# Mutations at the interface of a minibinder for a Nocardioides CdiI protein

The target is the CdiI immunity protein domain-containing protein from Nocardioides.

Target sequence, possibly a single domain of the protein: MEAVKYLMGAYFHQDWDIDGGLVSDTVSAFLRERRELVMATVDQIGALLEVDLPEGGLDAQLEEWGCQYYAGETDDAYRAWLKDIRDQMRSFLSTSAAS

Starting minibinder sequence: SETAERVAEKLEELYKIKNKAGINNRRLISLVKSIWRIAALYIYFGSVEEEDVEEVREDIKELKEVLKKIEEFRDIYDELVYELERLYEVLVNQ

Folding the sequences together gives this model.
């Protein structure tokens, strides 16, 4: 999970919203990382979403990795947030693929 | 890397002081986040690019100048700068 840990600790840590306040702005900054890292992050978010955790376990895990973003009161809010982030990354990867 | 983790810890201490004092200096925040990102790359992936090594060198230089002007950071300055310069040496010799 190192790529997800890096995303949380480096991009969604304190003052994550200082430059515009949108999650999509923060993800756009992350998309400037190496393509291999972005691809790994997509895969690891997918793996994280499949982990069977007790309620609150996903929020706690993300917070332990440095996440300061508040998605909502439930882990389902954090799952929806992670899916949205992954969708933005997938869209970038599909439109930036060199042919 | 114990050095990169100590840098991350010192930057957390800086942030606690910043928040307690109500300091919202955008240049300070940008420099801290830039160094933090590079430290995190090394912590989680064990290497950084030469471009990142050069970037952290400039970030440290600029952060030192900013920190000298803010009294609230005086007590942590020497230890923070020591760890930052150690991080640079580690990255150069990776």
């Amino acid at each position: 999970m190192e790529a997800v840990k890096y995303l949380m600790g480096a991009y969604f840590h304190q003052d994550w919203d200082i430059d515009g306040g949108l999650v999509s702005d923060t993800v756009s900054a992350f998309l400037r990382e190496r393509r291999e890292l972005v691809m790994a992050t997509v895969d690891q978010i997918g793996a994280l979403l499949e982990v069977d955790l007790p309620e609150g376990g996903l929020d706690a895990q993300l917070e332990e990795w440095g996440c300061q973003y508040y998605a909502g009161e439930t882990d389902d809010a954090y799952r929806a947030w992670l899916k949205d982030i992954r969708d933005q990354m997938r869209s970038f990867l599909s439109t930036s693929a060199a042919s | 890397s114990e050095t990169a983790e100590r840098v991350a810890e010192k930057l957390e201490e800086l942030y606690k002081i910043k928040n307690k004092a109500g300091i919202n200096n955008r240049r300070l925040i940008s420099l801290v986040k830039s160094i933090w990102r590079i430290a995190a790359l090394y912590i989680y992936f064990g290497s950084v690019e030469e471009e990142d090594v050069e970037e952290v060198r400039e970030d440290i230089k600029e952060l030192k100048e900013v920190l000298k002007k803010i009294e609230e950071f005086r007590d942590i300055y020497d230890e923070l700068v020591y760890e930052l310069e150690r991080l640079y040496e580690v990255l150069v010799n990776q």

All structures and effects on binding described here are predicted by computation, not measured experimentally.

## The middle of binder helix 2

The first design introduces W36R+A40Y into the binder's second helix and is predicted to strengthen binding greatly. Binder R36 keeps the contacts of the tryptophan it replaces, hydrogen bonding to the backbone of target G9 and lying against target H13. At binder position 40, alanine touches only target Y6, whereas tyrosine also reaches target G9. Glycine has no side chain, so a larger residue may usefully cover the surface it leaves open, but this design cannot apportion the gain between the mutations. Both are carried into the baseline, the best design so far and the reference for the next.

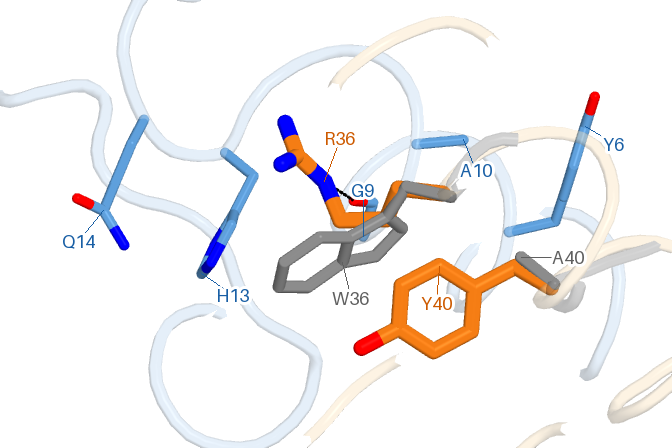
W36R+A40Y is shown with target Y6, G9, A10, H13 and Q14, with old side chains in gray, new ones in orange and target residues in blue. Throughout, dashed lines are the polar contacts of just the one model drawn; the text counts only contacts that most of the models share.

I29F+R37Y comes out far behind in the prediction. In the baseline, binder I29 rests on target D15 and I18. Binder R37 lies across target Y6, A10 and Y11, hydrogen bonds to that Y6 and forms a salt bridge with target E33. The mutant cannot be placed reliably on the target, so its contacts are unknown. Lost charge pairing or crowding by the new rings could be responsible, and neither mutation is kept.

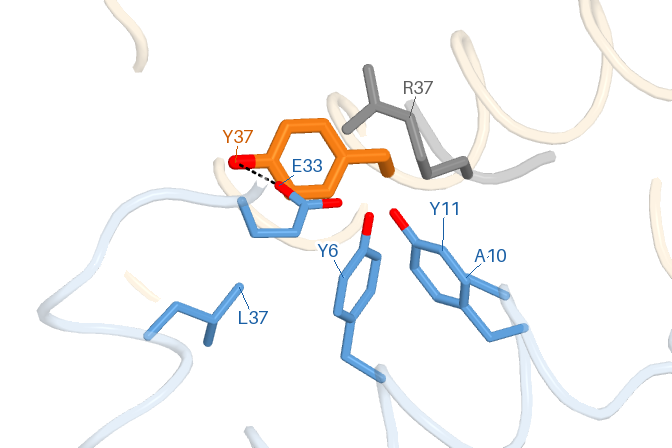
R37Y is shown with target Y6, A10, Y11, E33 and L37.

The E12D+L41K design is expected to be a stronger binder and becomes the baseline. On helix 1, binder E12 hydrogen bonds to target H13 and Q14, while the shorter aspartate only grazes H13. On helix 2, binder K41 preserves leucine's contact with target Y6 and adds a salt bridge to target E33. Elsewhere, binder R36 gains a hydrogen bond to target H13, and binder R26 loosens from target I18. Lysine plausibly drives the gain, since its hydrocarbon stem can lie on a ring while its charged tip meets an acid, although it is not tested alone.

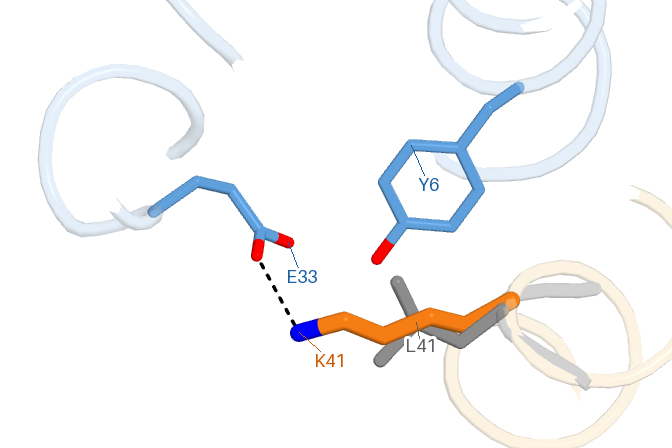
L41K is shown beside target Y6 and E33.

## Along helix 2 and into the adjoining loop

I29H+E49W is predicted to weaken binding sharply and is set aside. Histidine at binder position 29 retains isoleucine's contact with target I18 but not with target D15. In the binder's loop, W49 still leans on target R34 but cannot form glutamate's salt bridge. Binder K33 gains a salt bridge to target D19, yet hydrogen bonds disappear between binder N19 and target Q14, binder K33 and the target D15 backbone, and binder R36 and the target G9 backbone. Such scattered losses suggest that the pair shifts how the binder sits.

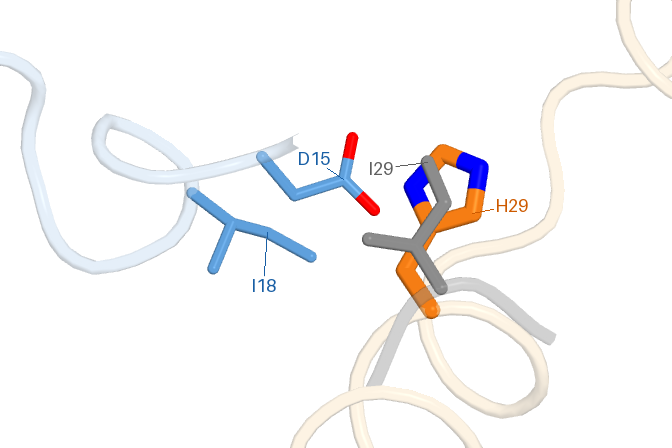
I29H is shown with target D15 and I18.

With R26I+F45V, predicted binding is essentially unchanged, and the baseline stands. Binder I26 settles against target I18, which the arginine only brushes. Farther along helix 2, binder F45 touches target E2, A3, Y6 and L37, and the smaller valine keeps only Y6 and L37. Either both mutations matter little, or a gain at one site offsets a loss at the other.

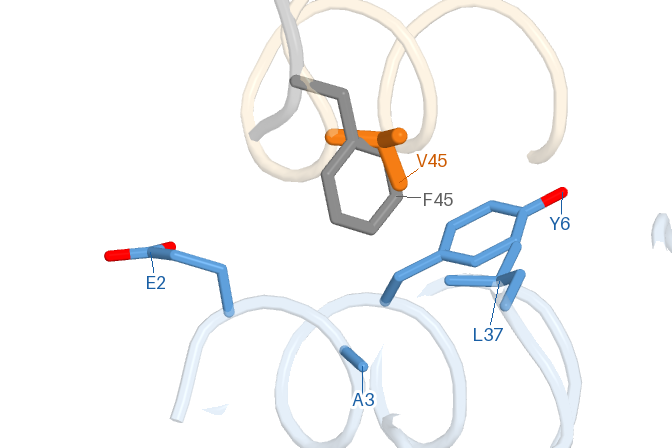
F45V is shown with target E2, A3, Y6 and L37.

The reversion R36W is predicted to diminish binding, so arginine stays. Tryptophan still lies against target H13, but here it lacks arginine's hydrogen bonds to that residue and to the target G9 backbone. This single mutation isolates a preference for arginine in the current baseline, perhaps because a flexible side chain with several hydrogen bond donors reaches these partners more readily than a rigid ring does.

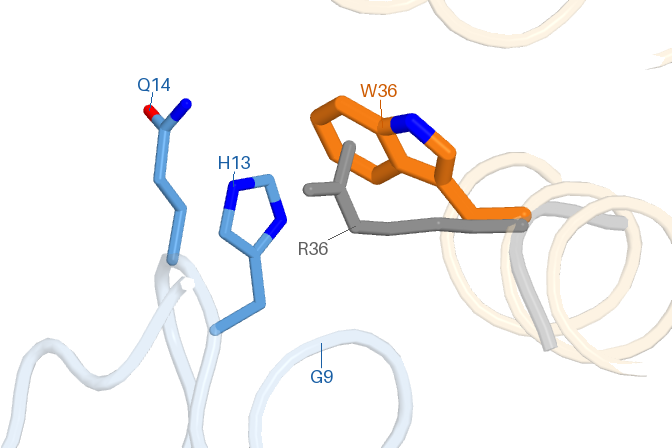
R36W is shown near target G9, H13 and Q14.

R36S+R37F is predicted to destabilize the complex severely and is not retained. It removes both the binder arginine that hydrogen bonds to target G9 and H13 and the one that covers target Y6, A10 and Y11 while pairing with target E33. No dependable bound arrangement emerges, so any explanation is tentative. Serine is probably too short to do the work of R36, and phenylalanine has no charge to offer the target glutamate.

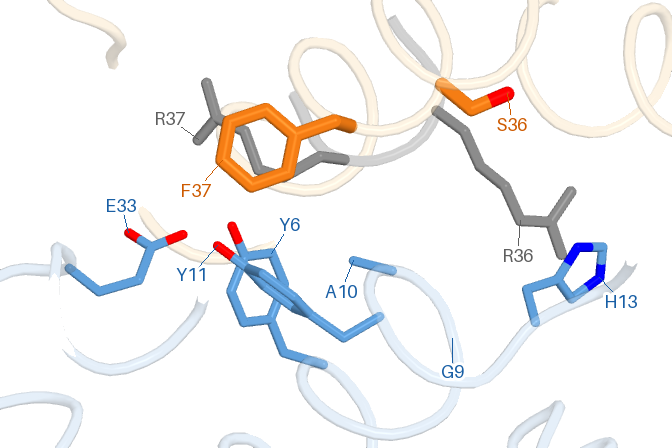
R36S+R37F is shown with target Y6, G9, A10, Y11, H13 and E33.

F45Y comes out far behind the baseline in the prediction, and phenylalanine remains. Tyrosine keeps the contacts with target E2, Y6 and L37, but trades packing against target A3 for a hydrogen bond to its backbone. Binder R36 meanwhile loses its bond to the target G9 backbone. These changes do not fully explain so large an effect. One possibility is that fitting a polar hydroxyl into this mostly nonpolar site displaces the helix, at a cost the new hydrogen bond cannot repay.

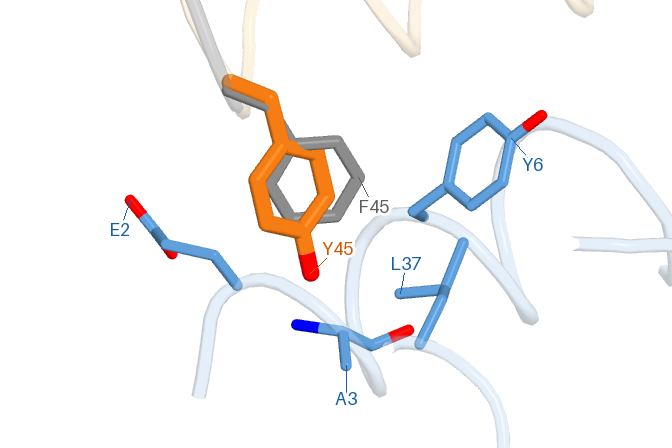
F45Y is shown among target E2, A3, Y6 and L37.

Y40L is predicted to boost binding and joins the baseline. From the middle of helix 2, leucine touches target Y6 and G9 as tyrosine does, and also reaches target A10. A branched aliphatic side chain may fit the surface around these small helical residues more closely than a flat ring. Elsewhere, binder R26 regains its packing against target I18, while binder R36 gives up its hydrogen bond to target H13.

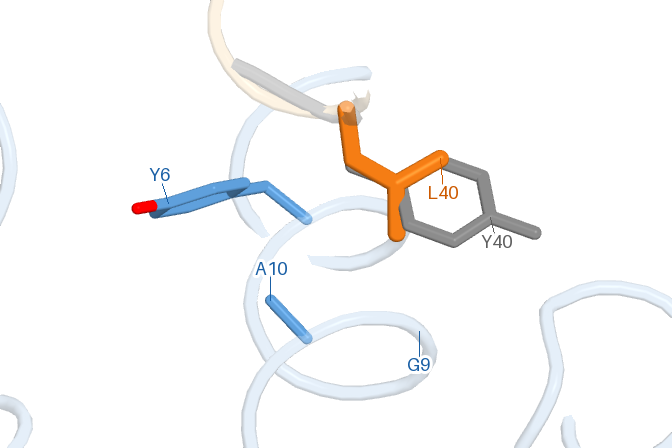
Y40L is shown with target Y6, G9 and A10.

The loop mutation E49S comes out about level in the prediction and is not adopted. Glutamate lies against target R34 and forms a salt bridge with it, whereas serine makes no lasting contact with the target. The bridge therefore appears to contribute little, as is common for surface charges that water can solvate equally well.

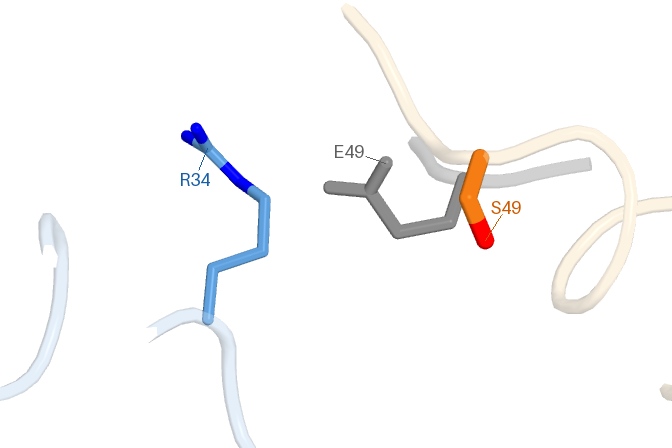
E49S is shown beside target R34.

The F45H+E49R design is expected to be a weaker binder, leaving the baseline in place. Binder H45 touches target E2, A3, Y6 and L37 just as phenylalanine does, but with a more polar ring. Binder R49 still contacts target R34, now setting two positive charges close together where there was a salt bridge. Since E49S loses that bridge harmlessly, repulsion at position 49, polarity at position 45 or both are likelier causes.

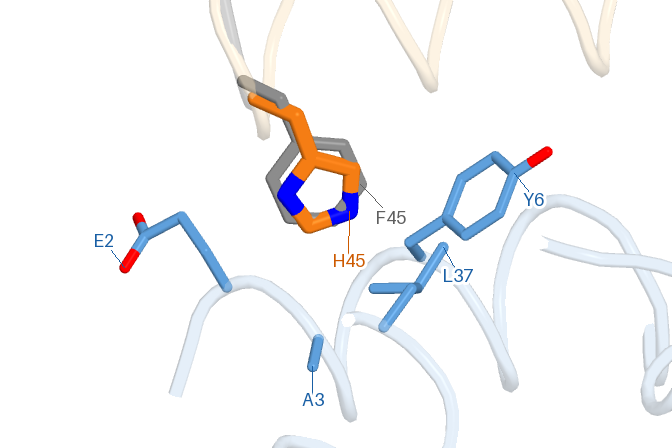
F45H is shown with target E2, A3, Y6 and L37.

Y44I makes no appreciable difference to predicted binding, and the baseline keeps tyrosine. On helix 2, isoleucine meets the same target residues, E2, K5 and Y6. Binder R36 recovers its hydrogen bond to target H13, while binder L40 loses contact with target Y6. Position 44 seems able to supply its packing surface without an aromatic ring or a hydroxyl.

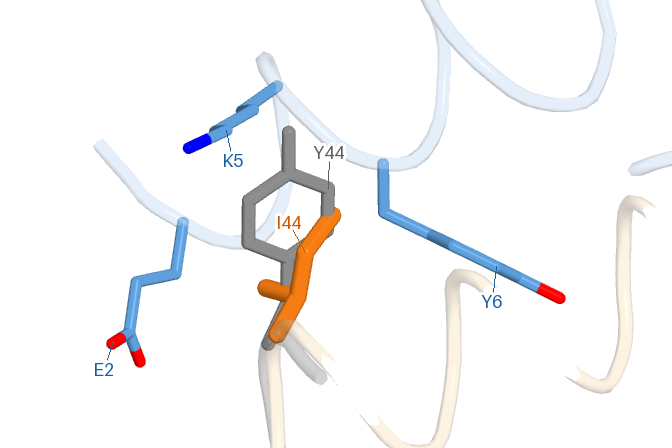
Y44I is shown against target E2, K5 and Y6.

## Helices 1 and 2 opposite the target helix and loop

R37H+F45V is predicted to weaken binding and is discarded. Binder H37 preserves arginine's hydrogen bond to target Y6 and its contacts with target Y6, A10 and Y11, but lacks the salt bridge to target E33. Binder V45 again gives up target E2 and A3. Packing also lapses between binder I29 and target D15, binder K33 and target I18, and binder L40 and target Y6. Because F45V is tolerated alongside R26I, the loss of R37 is the more probable cause, though it is not isolated.

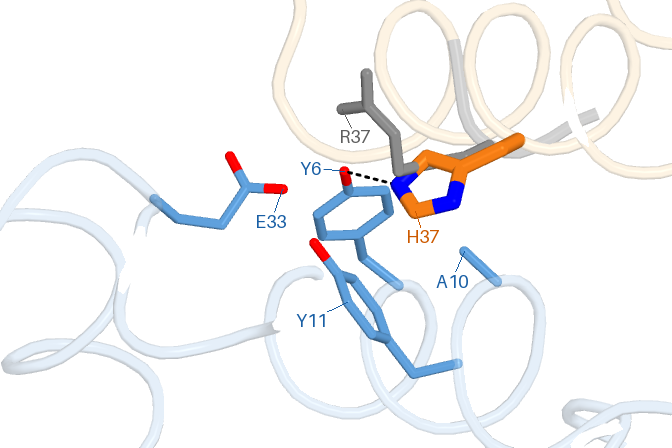
R37H is shown with target Y6, A10, Y11 and E33.

Y15P+L40Q comes out behind in the prediction, so neither mutation carries forward. On helix 1, binder Y15 lies against target Q14 and D15 and hydrogen bonds to the latter. Proline keeps only the Q14 contact and, lacking a backbone NH, may distort the helix. Binder Q40 touches target Y6 and G9 but loses leucine's contact with target A10, and brings an amide to a nonpolar patch. Binder N19 also loses its hydrogen bond to target Q14, and new bonds from binder D12 and R36 to target H13 do not compensate. Either mutation could account for the decline.

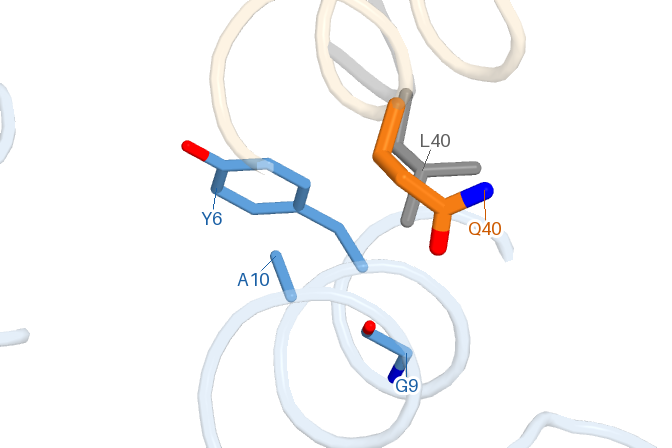
L40Q is shown near target Y6, G9 and A10.

Y15N+R37F is predicted to diminish binding greatly, and the baseline is unchanged. Binder N15 reaches target Q14 but loses tyrosine's packing and hydrogen bond with target D15. Binder F37 covers target A10 and Y11 without arginine's links to target Y6 and E33. Binder L40 and K41 also come away from target Y6, and binder K33 from target I18. In return, binder D12 and R36 hydrogen bond to target H13, and binder Y44 touches target A3. The looser hold around target Y6 and D15 probably outweighs these additions.

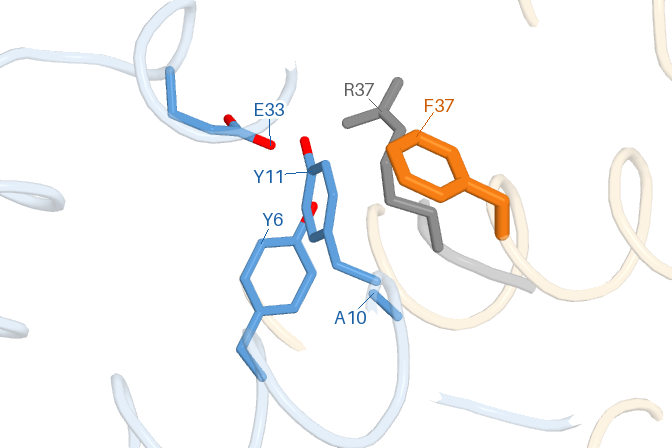
R37F is shown with target Y6, A10, Y11 and E33.

K33M+R37E is predicted to destabilize the complex by a wide margin and is rejected. Binder M33 keeps lysine's contact with target I18, but neither rests on target D15 nor hydrogen bonds to its backbone. Binder E37 still lies across target Y6, A10 and Y11 and hydrogen bonds to both tyrosines, and binder R36 gains a bond to target H13. However, a negative charge now sits near target E33 in place of a positive one. That repulsion, together with the losses at binder position 33, is a plausible explanation.

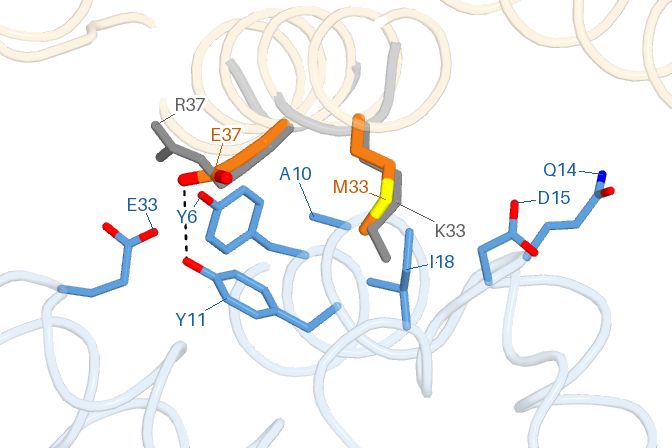
K33M+R37E is shown with target Y6, A10, Y11, Q14, D15, I18 and E33.

## The interface as a whole

The best design overall carries E12D+W36R+A40L+L41K relative to the starting sequence. It is expected to be a much stronger binder than the start, and its interface is modelled with confidence.

Final minibinder sequence: SETAERVAEKLDELYKIKNKAGINNRRLISLVKSIRRIALKYIYFGSVEEEDVEEVREDIKELKEVLKKIEEFRDIYDELVYELERLYEVLVNQ

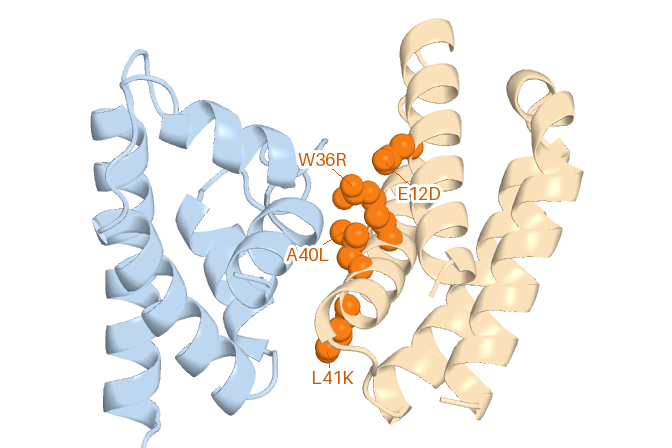
The whole final complex is shown with the target in pale blue, the binder in pale orange and the side chains that differ from the start as orange spheres.

The predictions favor a binder helix that packs around target Y6 and presents positive charge to target E33, as binder R37 and K41 both do. Every design that replaces R37 falls behind, although each also carries a second mutation. Single mutations support arginine over tryptophan at binder position 36, next to target G9 and H13, and leucine over tyrosine at position 40, against target Y6, G9 and A10. Binder position 45 appears to need a nonpolar side chain, with phenylalanine strongly preferred to tyrosine.

Along the target loop from Q14 to D19, the predictions favor keeping binder Y15, I29 and K33 for their mix of packing and hydrogen bonding, though this evidence comes only from paired mutations. There is more freedom at binder position 44, which accepts isoleucine, and at position 49, which accepts serine. They argue against placing like charges beside target E33 or R34, polar side chains at binder positions 40 and 45, rings at position 37 and proline at position 15. Overall, they favor close nonpolar packing and complementary charge around target Y6 and E33 over extra hydrogen bonds gained at their expense.